Mutating a nanobody against a putative pre-16S rRNA nuclease

This site on a bacterial putative pre-16S rRNA nuclease posed a mixed chemical problem. A binder had to cover hydrophobic side chains and satisfy exposed strand backbone while accommodating the charged residues among them.

Target sequence: MGRILGVDYGDARVGLALTDKIKIIASPYKTLSNTNLDILLNEIDYVIKEKSVESIVLGKPIGLNGKETKQTKKVILFSKKLSKFKIPIFFEDERFSSISAKKSLVKEKIKTGYNKGLIDQRSAAIFLQSFLDKTKNSD

Starting nanobody (VHH): QVQLQESGGGLVQAGGSLRLSCVASGRISRGNMSVWFRQAPGKERKFVAAIMGDQTNYAESVKGRFTISRDNAKNTVHLQMNSLKPEDTAVYYCHSFSFSSGRSYWGKGTQVTVSS

In silico complex, binder last:
């Protein structure tokens, strides 16, 4: 029984969220610097082992028109780097987060004084929770 | 009580194909995360392929050769293995995780042996 790691990949920072082991609740966890890929991958490897992560959900930033952007391509390339950890990697389309989840992120930006690290973690938790809720309801 | 049963393993020459099936004996929700693992003698159990909803994911060593699929009407997950190599020799295990119940289910495994 393991956790799902949500990953919000960005050029400067990577926001992380974790589920509980029975995969009901997603929570913000940590923000990592993205200044060196090898360091970033080592830090993610440590989280996978320390928190018993069994799969990854990577946020997929599709443009509002449904077309892939430059950032989408970076995320897809990053997913290939994550495959070295030999656990399943799934994508969650960030366009379809609920209106209330998006409002919660705006409130978090105001509350934190636009603390980018905390916002990144919250963004990861939002799409990871959307992933959990969608998957649970498909039953 | 859900039970998983793998089938379709066997002996095959390199370059050949096999199709593995994992049949559930009880109700499994459509949203389950289904994963094929394999374990070679003396090695750790390793991820091969996963399916959940419409998404599939593969270990790099099997990409382009293996295909995972699901037949929801028959409660069955398949692994089509093409262009088999001796390094694919292992016991193949089916795993399913139910998001609605929070439970994991494992099969007992099926042997795949690829001769050179």
């Amino acid at each position: 029984m393991g956790r799902i790691l949500g990953v919000d990949y960005g050029d400067a920072r990577v926001g992380l969220a974790l589920t509980d082991k029975i995969k009901i609740i997603a929570s913000p966890y940590k923000t990592l610097s993205n200044t060196n890929l090898d360091i970033l991958l080592n830090e993610i490897d440590y989280v996978i082992k320390e928190k018993s992560v069994e799969s990854i959900v990577l946020g997929k930033p599709i443009g509002l028109n449904g077309k892939e952007t430059k950032q989408t391509k970076k995320v897809i390339l990053f997913s290939k780097k994550l495959s070295k950890f030999k656990i399943p990697i799934f994508f969650e389309d960030e366009r379809f987060s609920s209106i209330s989840a998006k409002k919660s992120l705006v409130k978090e930006k105001i509350k934190t004084g636009y603390n980018k690290g905390l916002i990144d973690q919250r963004s990861a938790a939002i799409f990871l929770q959307s992933f959990l809720d969608k998957t649970k309801n498909s039953d | 009580q859900v039970q998983l049963q793998e089938s379709g393993g066997g002996l095959v020459q390199a370059g050949g194909s096999l199709r593995l099936s994992c049949v559930a004996s009880g109700r499994i929700s459509r949203g389950n995360m289904s994963v094929w693992f394999r374990q070679a003698p003396g090695k750790e159990r390793k991820f091969v392929a996963a399916i959940m909803g419409d998404q599939t994911n593969y270990a790099e060593s099997v990409k382009g050769r293996f295909t995972i699929s699901r037949d929801n009407a028959k409660n069955t997950v398949h692994l089509q293995m093409n262009s088999l190599k001796p390094e694919d020799t292992a016991v193949y295990y089916c795993h399913s995780f139910s998001f609605s119940s929070g439970r994991s289910y494992w099969g007992k495994g099926t042997q795949v042996t690829v001769s050179s």

Numbering runs sequentially along each chain and follows no antibody scheme. All structures and outcomes were computed predictions about the interface, not measurements.

At the start, binder Phe47, Ala50, Met33 and Met52 covered target Pro88, Phe90 and their neighbours, while binder Gln55 and Asn57 hydrogen-bonded to the backbone of target Phe91 and Ile89. Each candidate was made from, and compared with, the best design so far, called the template.

1. S29D+A50L+S100L replaced two binder serines that hydrogen-bonded to target Asp139 and an alanine resting on target Pro88. Versus the template, this candidate was predicted to be a far weaker binder. It could not be placed reliably on the target. Repulsion from Asp139, lost hydrogen bonds or crowding at Pro88 could each have contributed.

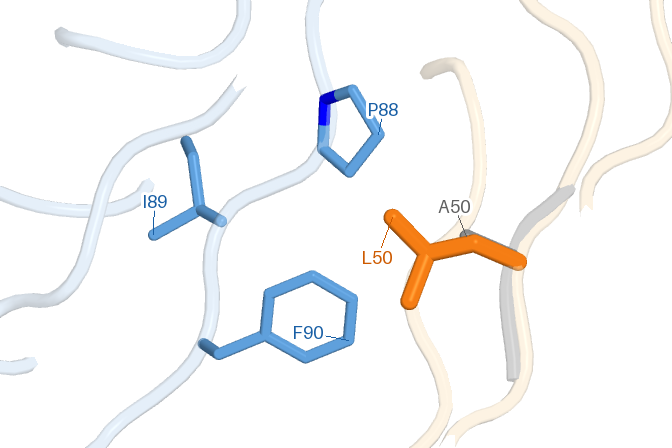
A50L overlaid on the template's pose, with the old side chain gray, the new one orange, and target Pro88, Ile89 and Phe90 blue. Only one of the repeated predictions is pictured each time, with dashes for its possible hydrogen bonds; the text follows the consensus of the predictions, so the two can differ.

2. F97Q changed a CDR3 phenylalanine that lay against target Met1, Ile22 and Lys23. Modelled engagement of the target waned sharply. No dependable pose emerged, perhaps because a polar amide could not replace a broad ring against those largely aliphatic side chains.

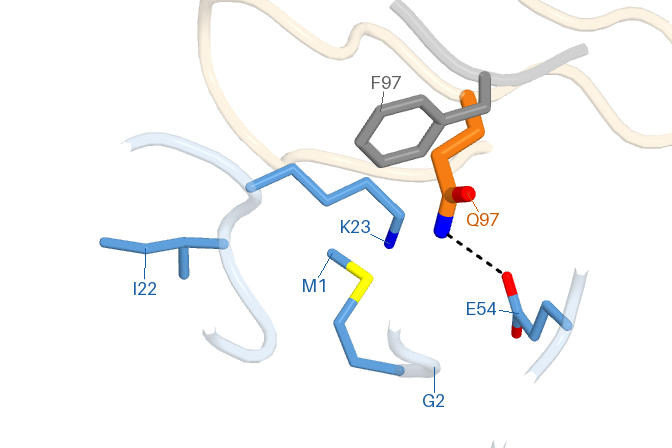
F97Q with target Met1, Ile22, Lys23 and Glu54.

3. M33K+F99W+S100N altered binder Met33, which touched target Phe90; binder Phe99, which sat among target Ile4, Lys23, Leu132, Thr135 and Lys136; and binder Ser100, a partner of target Asp139. The prediction suggested much poorer binding. The pose was uncertain, and a charge beside Phe90 could not be separated from the other changes as a cause.

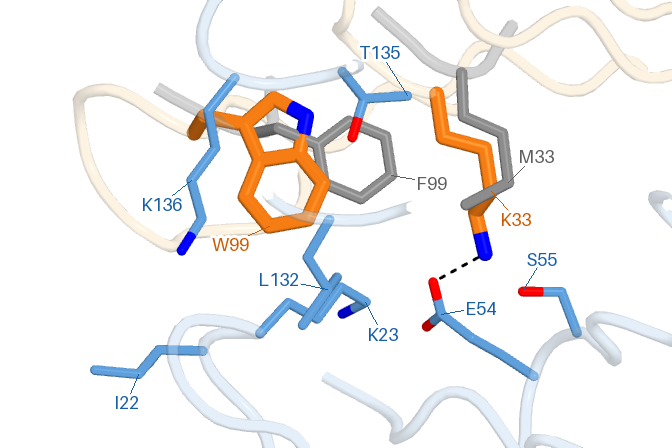
F99W and M33K with target residues including Lys23, Glu54, Leu132 and Thr135.

4. G53R added a side chain to a CDR2 position that had no steady target contact. The mutation was flagged for a predicted affinity gain, and this candidate became the template. Binder Arg53 grazed target Lys134, Thr135 and Ser138. Its reach to that helix may have helped, although such light contacts offered only a partial explanation.

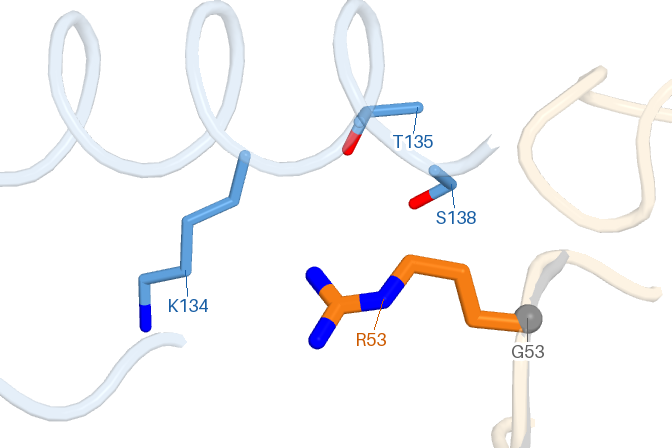
G53R with target Lys134, Thr135 and Ser138.

5. G31A put a methyl group on a CDR1 glycine that brushed target Thr135 and Ser138. This was expected to leave the nanobody binding less tightly. Binder Ala31 made no lasting target contact, and the contacts gave no clear reason for the decline.

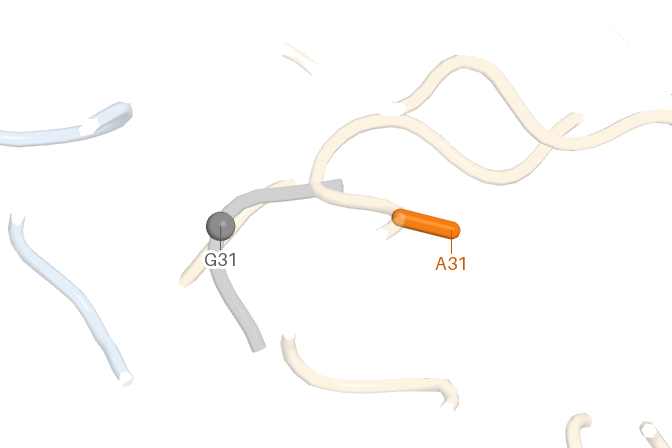
G31A, with the template overlaid on the candidate's pose and no target residue near enough to draw.

6. F99V placed valine where the CDR3 ring had nestled among target Ile4, Lys23, Leu132, Thr135 and Lys136. The binder bearing it greatly underperformed the template in the prediction. No convincing complex formed, probably because the short, branched side chain could not span that patch.

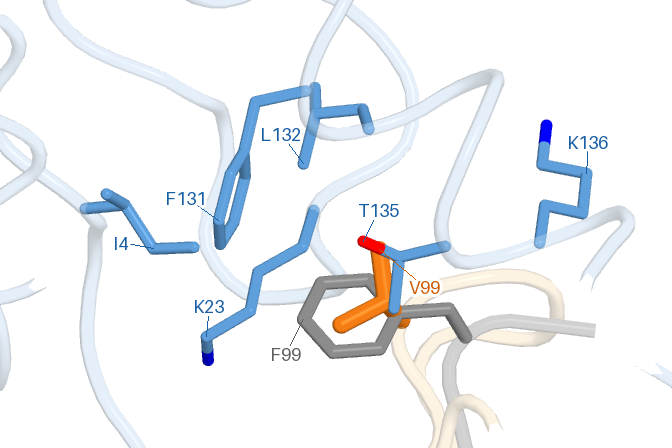
F99V overlaid on the template's pose, with target Ile4, Lys23, Leu132, Thr135 and Lys136.

7. R27I exchanged a CDR1 arginine in marginal contact with target Asp139. Versus the template, the candidate was predicted to be about as good a binder, and it was not kept. Binder Ile27 had no consistent target partner, suggesting that this peripheral position contributed little.

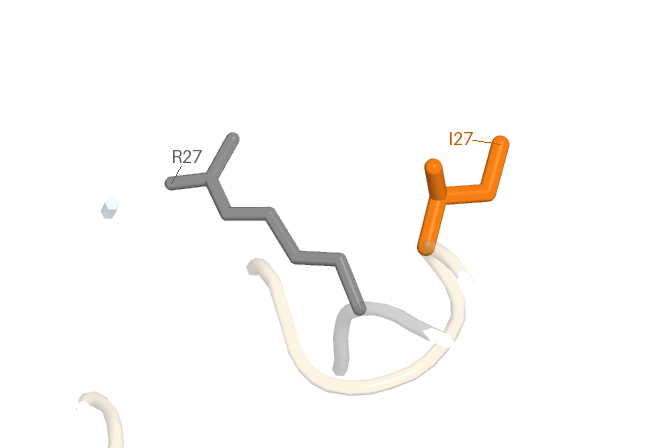
R27I, with the template overlaid on the candidate's pose and no target residue in drawing range.

8. F99R put arginine in place of the binder ring lying between target Ile4, Lys23 and the helix carrying Leu132. Computed engagement fell steeply. The binding mode was unresolved. Arginine had the length that valine lacked, but its charge presumably suited neither the hydrophobic residues nor the flanking lysines.

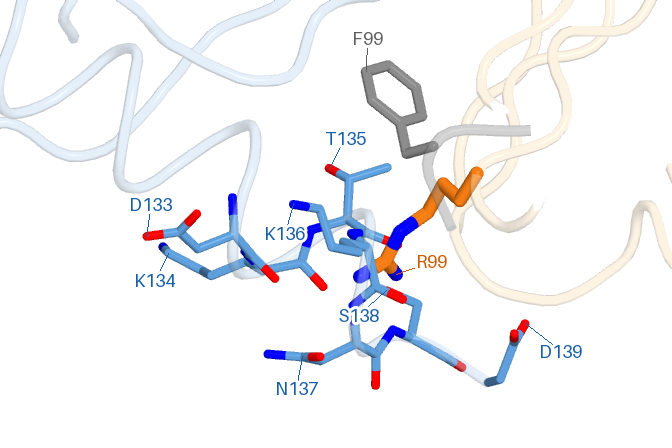
F99R overlaid on the template's pose, with target Asp133 through Asp139.

9. F97W+S100D+G102K changed three CDR3 residues. Binder Phe97 had covered target Met1, Ile22 and Lys23, while binder Ser100 only skimmed target Lys136 and Asp139 in this template, and binder Gly102 grazed target Ile22. The calculation suggested essentially unchanged binding, so the template stayed. Binder Trp97 kept the same partners and Lys102 lay against target Ile22 and Ile24, but binder Phe99 lost its packing with target Ile4, Leu132 and Lys136. Gains and losses may have cancelled.

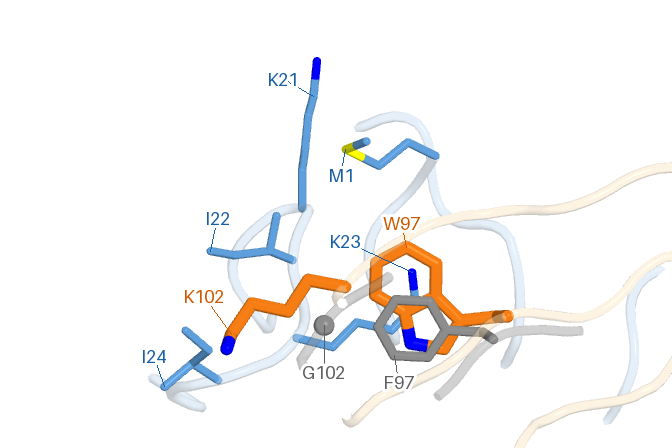
F97W and G102K with target Met1 and Lys21 through Ile24.

10. S29T+G31S+F99L altered the binder serine bonded to target Asp139, the glycine near target Thr135 and Ser138, and the ring against target Ile4 and Leu132. The prediction flagged a large affinity loss. No trustworthy pose was found. Removal of binder Phe99 was the likeliest cause, given candidates 6 and 8, but leucine was not tested alone.

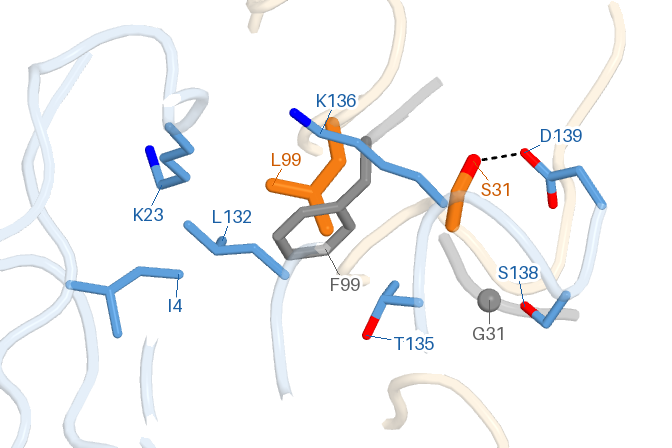
F99L and G31S with target residues including Ile4, Leu132, Thr135 and Ser138.

11. G102D introduced aspartate at the CDR3 glycine that lightly touched target Ile22. This was predicted to leave the nanobody binding far less tightly. With no reliable pose, the reason stayed open, though shielding a carboxylate from water beside isoleucine could have been costly.

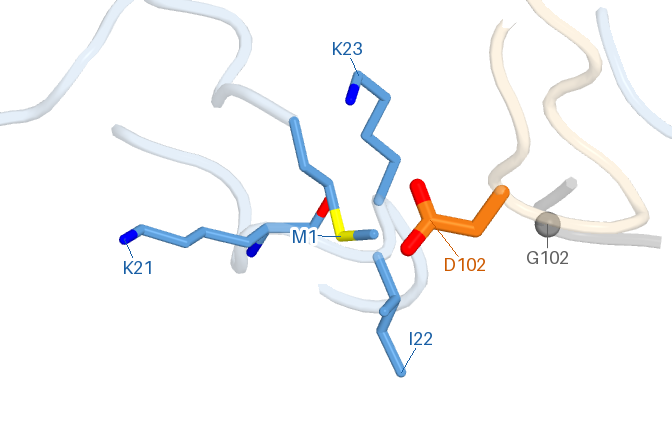
G102D with target Met1, Lys21, Ile22 and Lys23.

12. F97M substituted a flexible hydrophobic chain for the binder ring on target Met1, Ile22 and Lys23. The binder bearing it fell far short of the template in computed binding. Its placement was uncertain. Since glutamine also failed and tryptophan was tolerated in combination, the position seemed to need an aromatic surface.

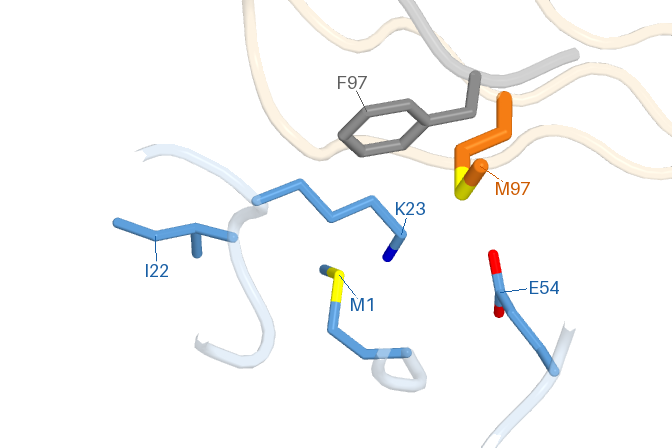
F97M with target Met1, Ile22, Lys23 and Glu54.

13. G31V placed a branched side chain on the binder glycine that skimmed target Thr135 and Ser138. The candidate was modelled as roughly equal to the template and was not carried forward. Binder Val31 made no steady target contact, and Ser29 lost its hydrogen bond to target Asp139. Meanwhile, binder Asn32 bonded to the backbone of target Thr135, and binder Arg53 packed against that threonine and formed a salt bridge with target Glu92. This compensation might explain why valine fared better than alanine.

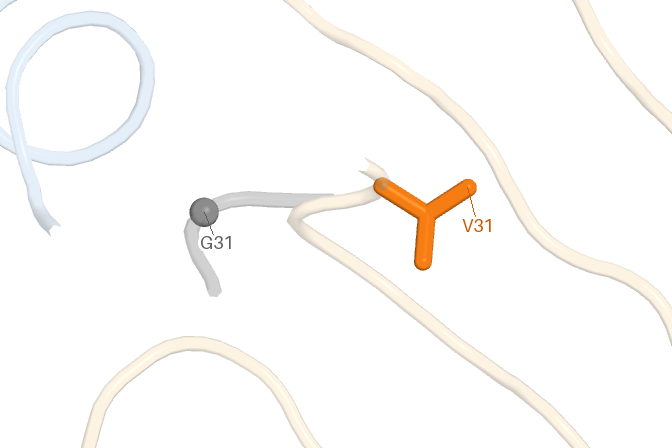
G31V, with the template overlaid on the candidate's pose and no target residue close enough to show.

14. G102W installed tryptophan at the binder glycine bordering target Ile22. Predicted engagement dropped greatly, and no pose was credible. The rigid ring may have crowded the target loop, whereas flexible lysine had been accommodated, albeit alongside other mutations.

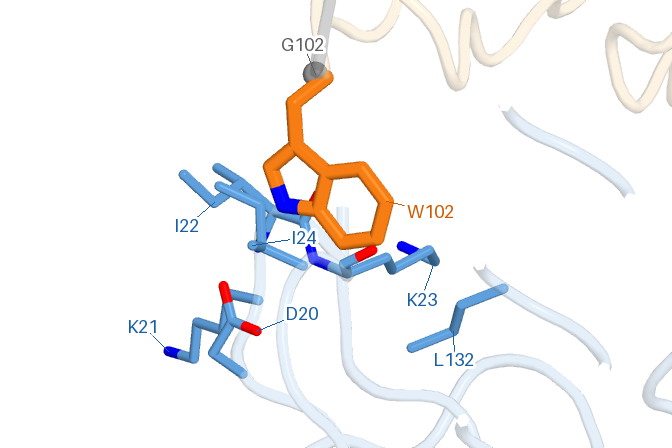
G102W overlaid on the template's pose, with target Asp20 through Ile24 and Leu132.

15. S34N+M52L+S104R changed binder Ser34, which had no steady target contact; binder Met52, which lay on target Phe90, Phe131 and Thr135; and binder Ser104, which just reached target Met1. The prediction suggested much better binding, and this candidate became the template. Binder Asn34 still lacked a target partner, and Leu52 kept methionine's contacts. Binder Arg104 packed against target Met1 and formed a salt bridge with Glu54, despite the like charge of target Lys23 nearby. Binder Arg53 gained a salt bridge to target Glu92 and a hydrogen bond to Thr135. The charge pairs plausibly helped, but no mutation was isolated.

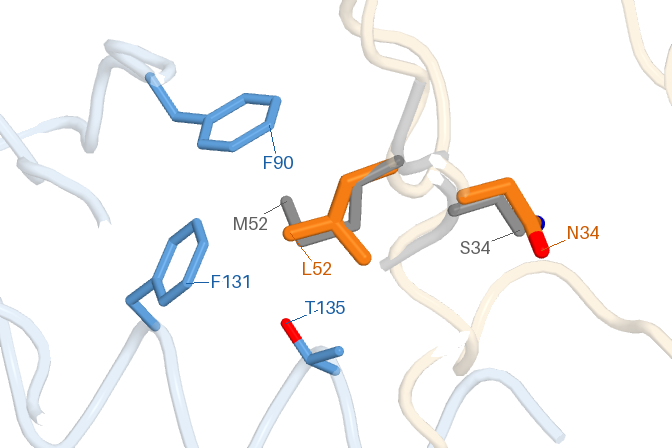
M52L and S34N with target Phe90, Phe131 and Thr135.

16. L52W enlarged the CDR2 residue seated against target Phe90, Phe131 and Thr135. The binder bearing it was predicted to underperform the template by a wide margin. It had no well-defined pose, suggesting that a space fitting methionine or leucine was too tight for tryptophan.

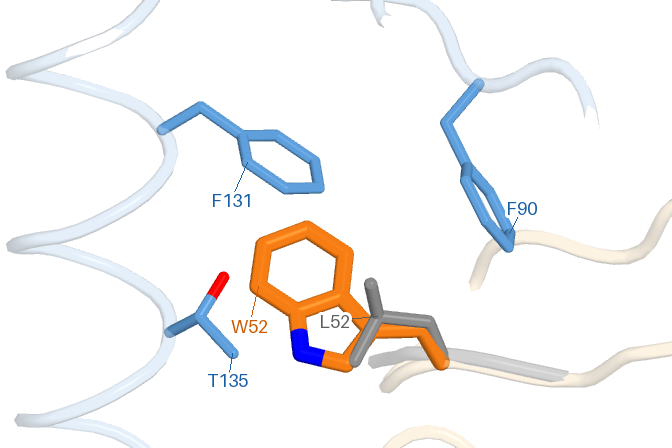
L52W overlaid on the template's pose, with target Phe90, Phe131 and Thr135.

The best design was candidate 15, which carried S34N+M52L+G53R+S104R. Its interface was modelled with confidence, and its predicted binding was far better than that of the starting nanobody.

Final sequence: QVQLQESGGGLVQAGGSLRLSCVASGRISRGNMNVWFRQAPGKERKFVAAILRDQTNYAESVKGRFTISRDNAKNTVHLQMNSLKPEDTAVYYCHSFSFSSGRRYWGKGTQVTVSS

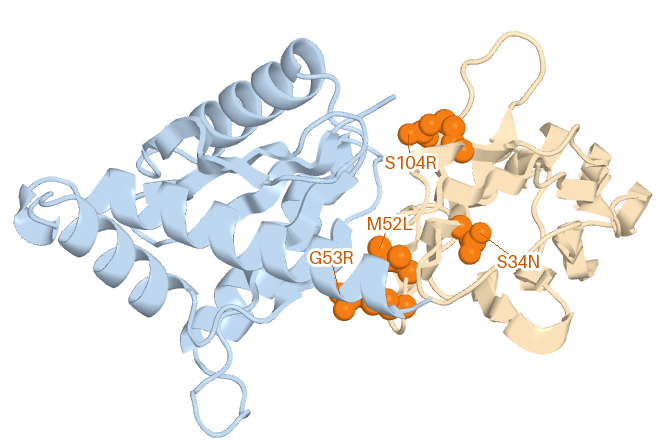
The final complex, with the target pale blue, the binder pale orange and side chains that differ from the start as orange spheres.

The predictions favored an aromatic core in the binder's CDR3: phenylalanine at 99 against target Ile4 and Leu132, and a ring at 97 against target Ile22 and Lys23. They also favored a medium-sized hydrophobic residue at binder position 52, facing target Phe90 and Phe131. The packing of binder Phe47 and the backbone hydrogen bonds from Gln55 and Asn57 persisted, though no mutation tested them.

At the rim, the predictions favored binder arginine at 53 and, within a combined change, at 104, in reach of target Glu92 and Glu54 respectively. In the binder, they argued against replacing Phe99, removing the ring at 97, or introducing tryptophan at 52, aspartate or tryptophan at 102, or alanine at 31. The favored design kept its hydrophobic core and added long, charged side chains at edge positions that had made little contact.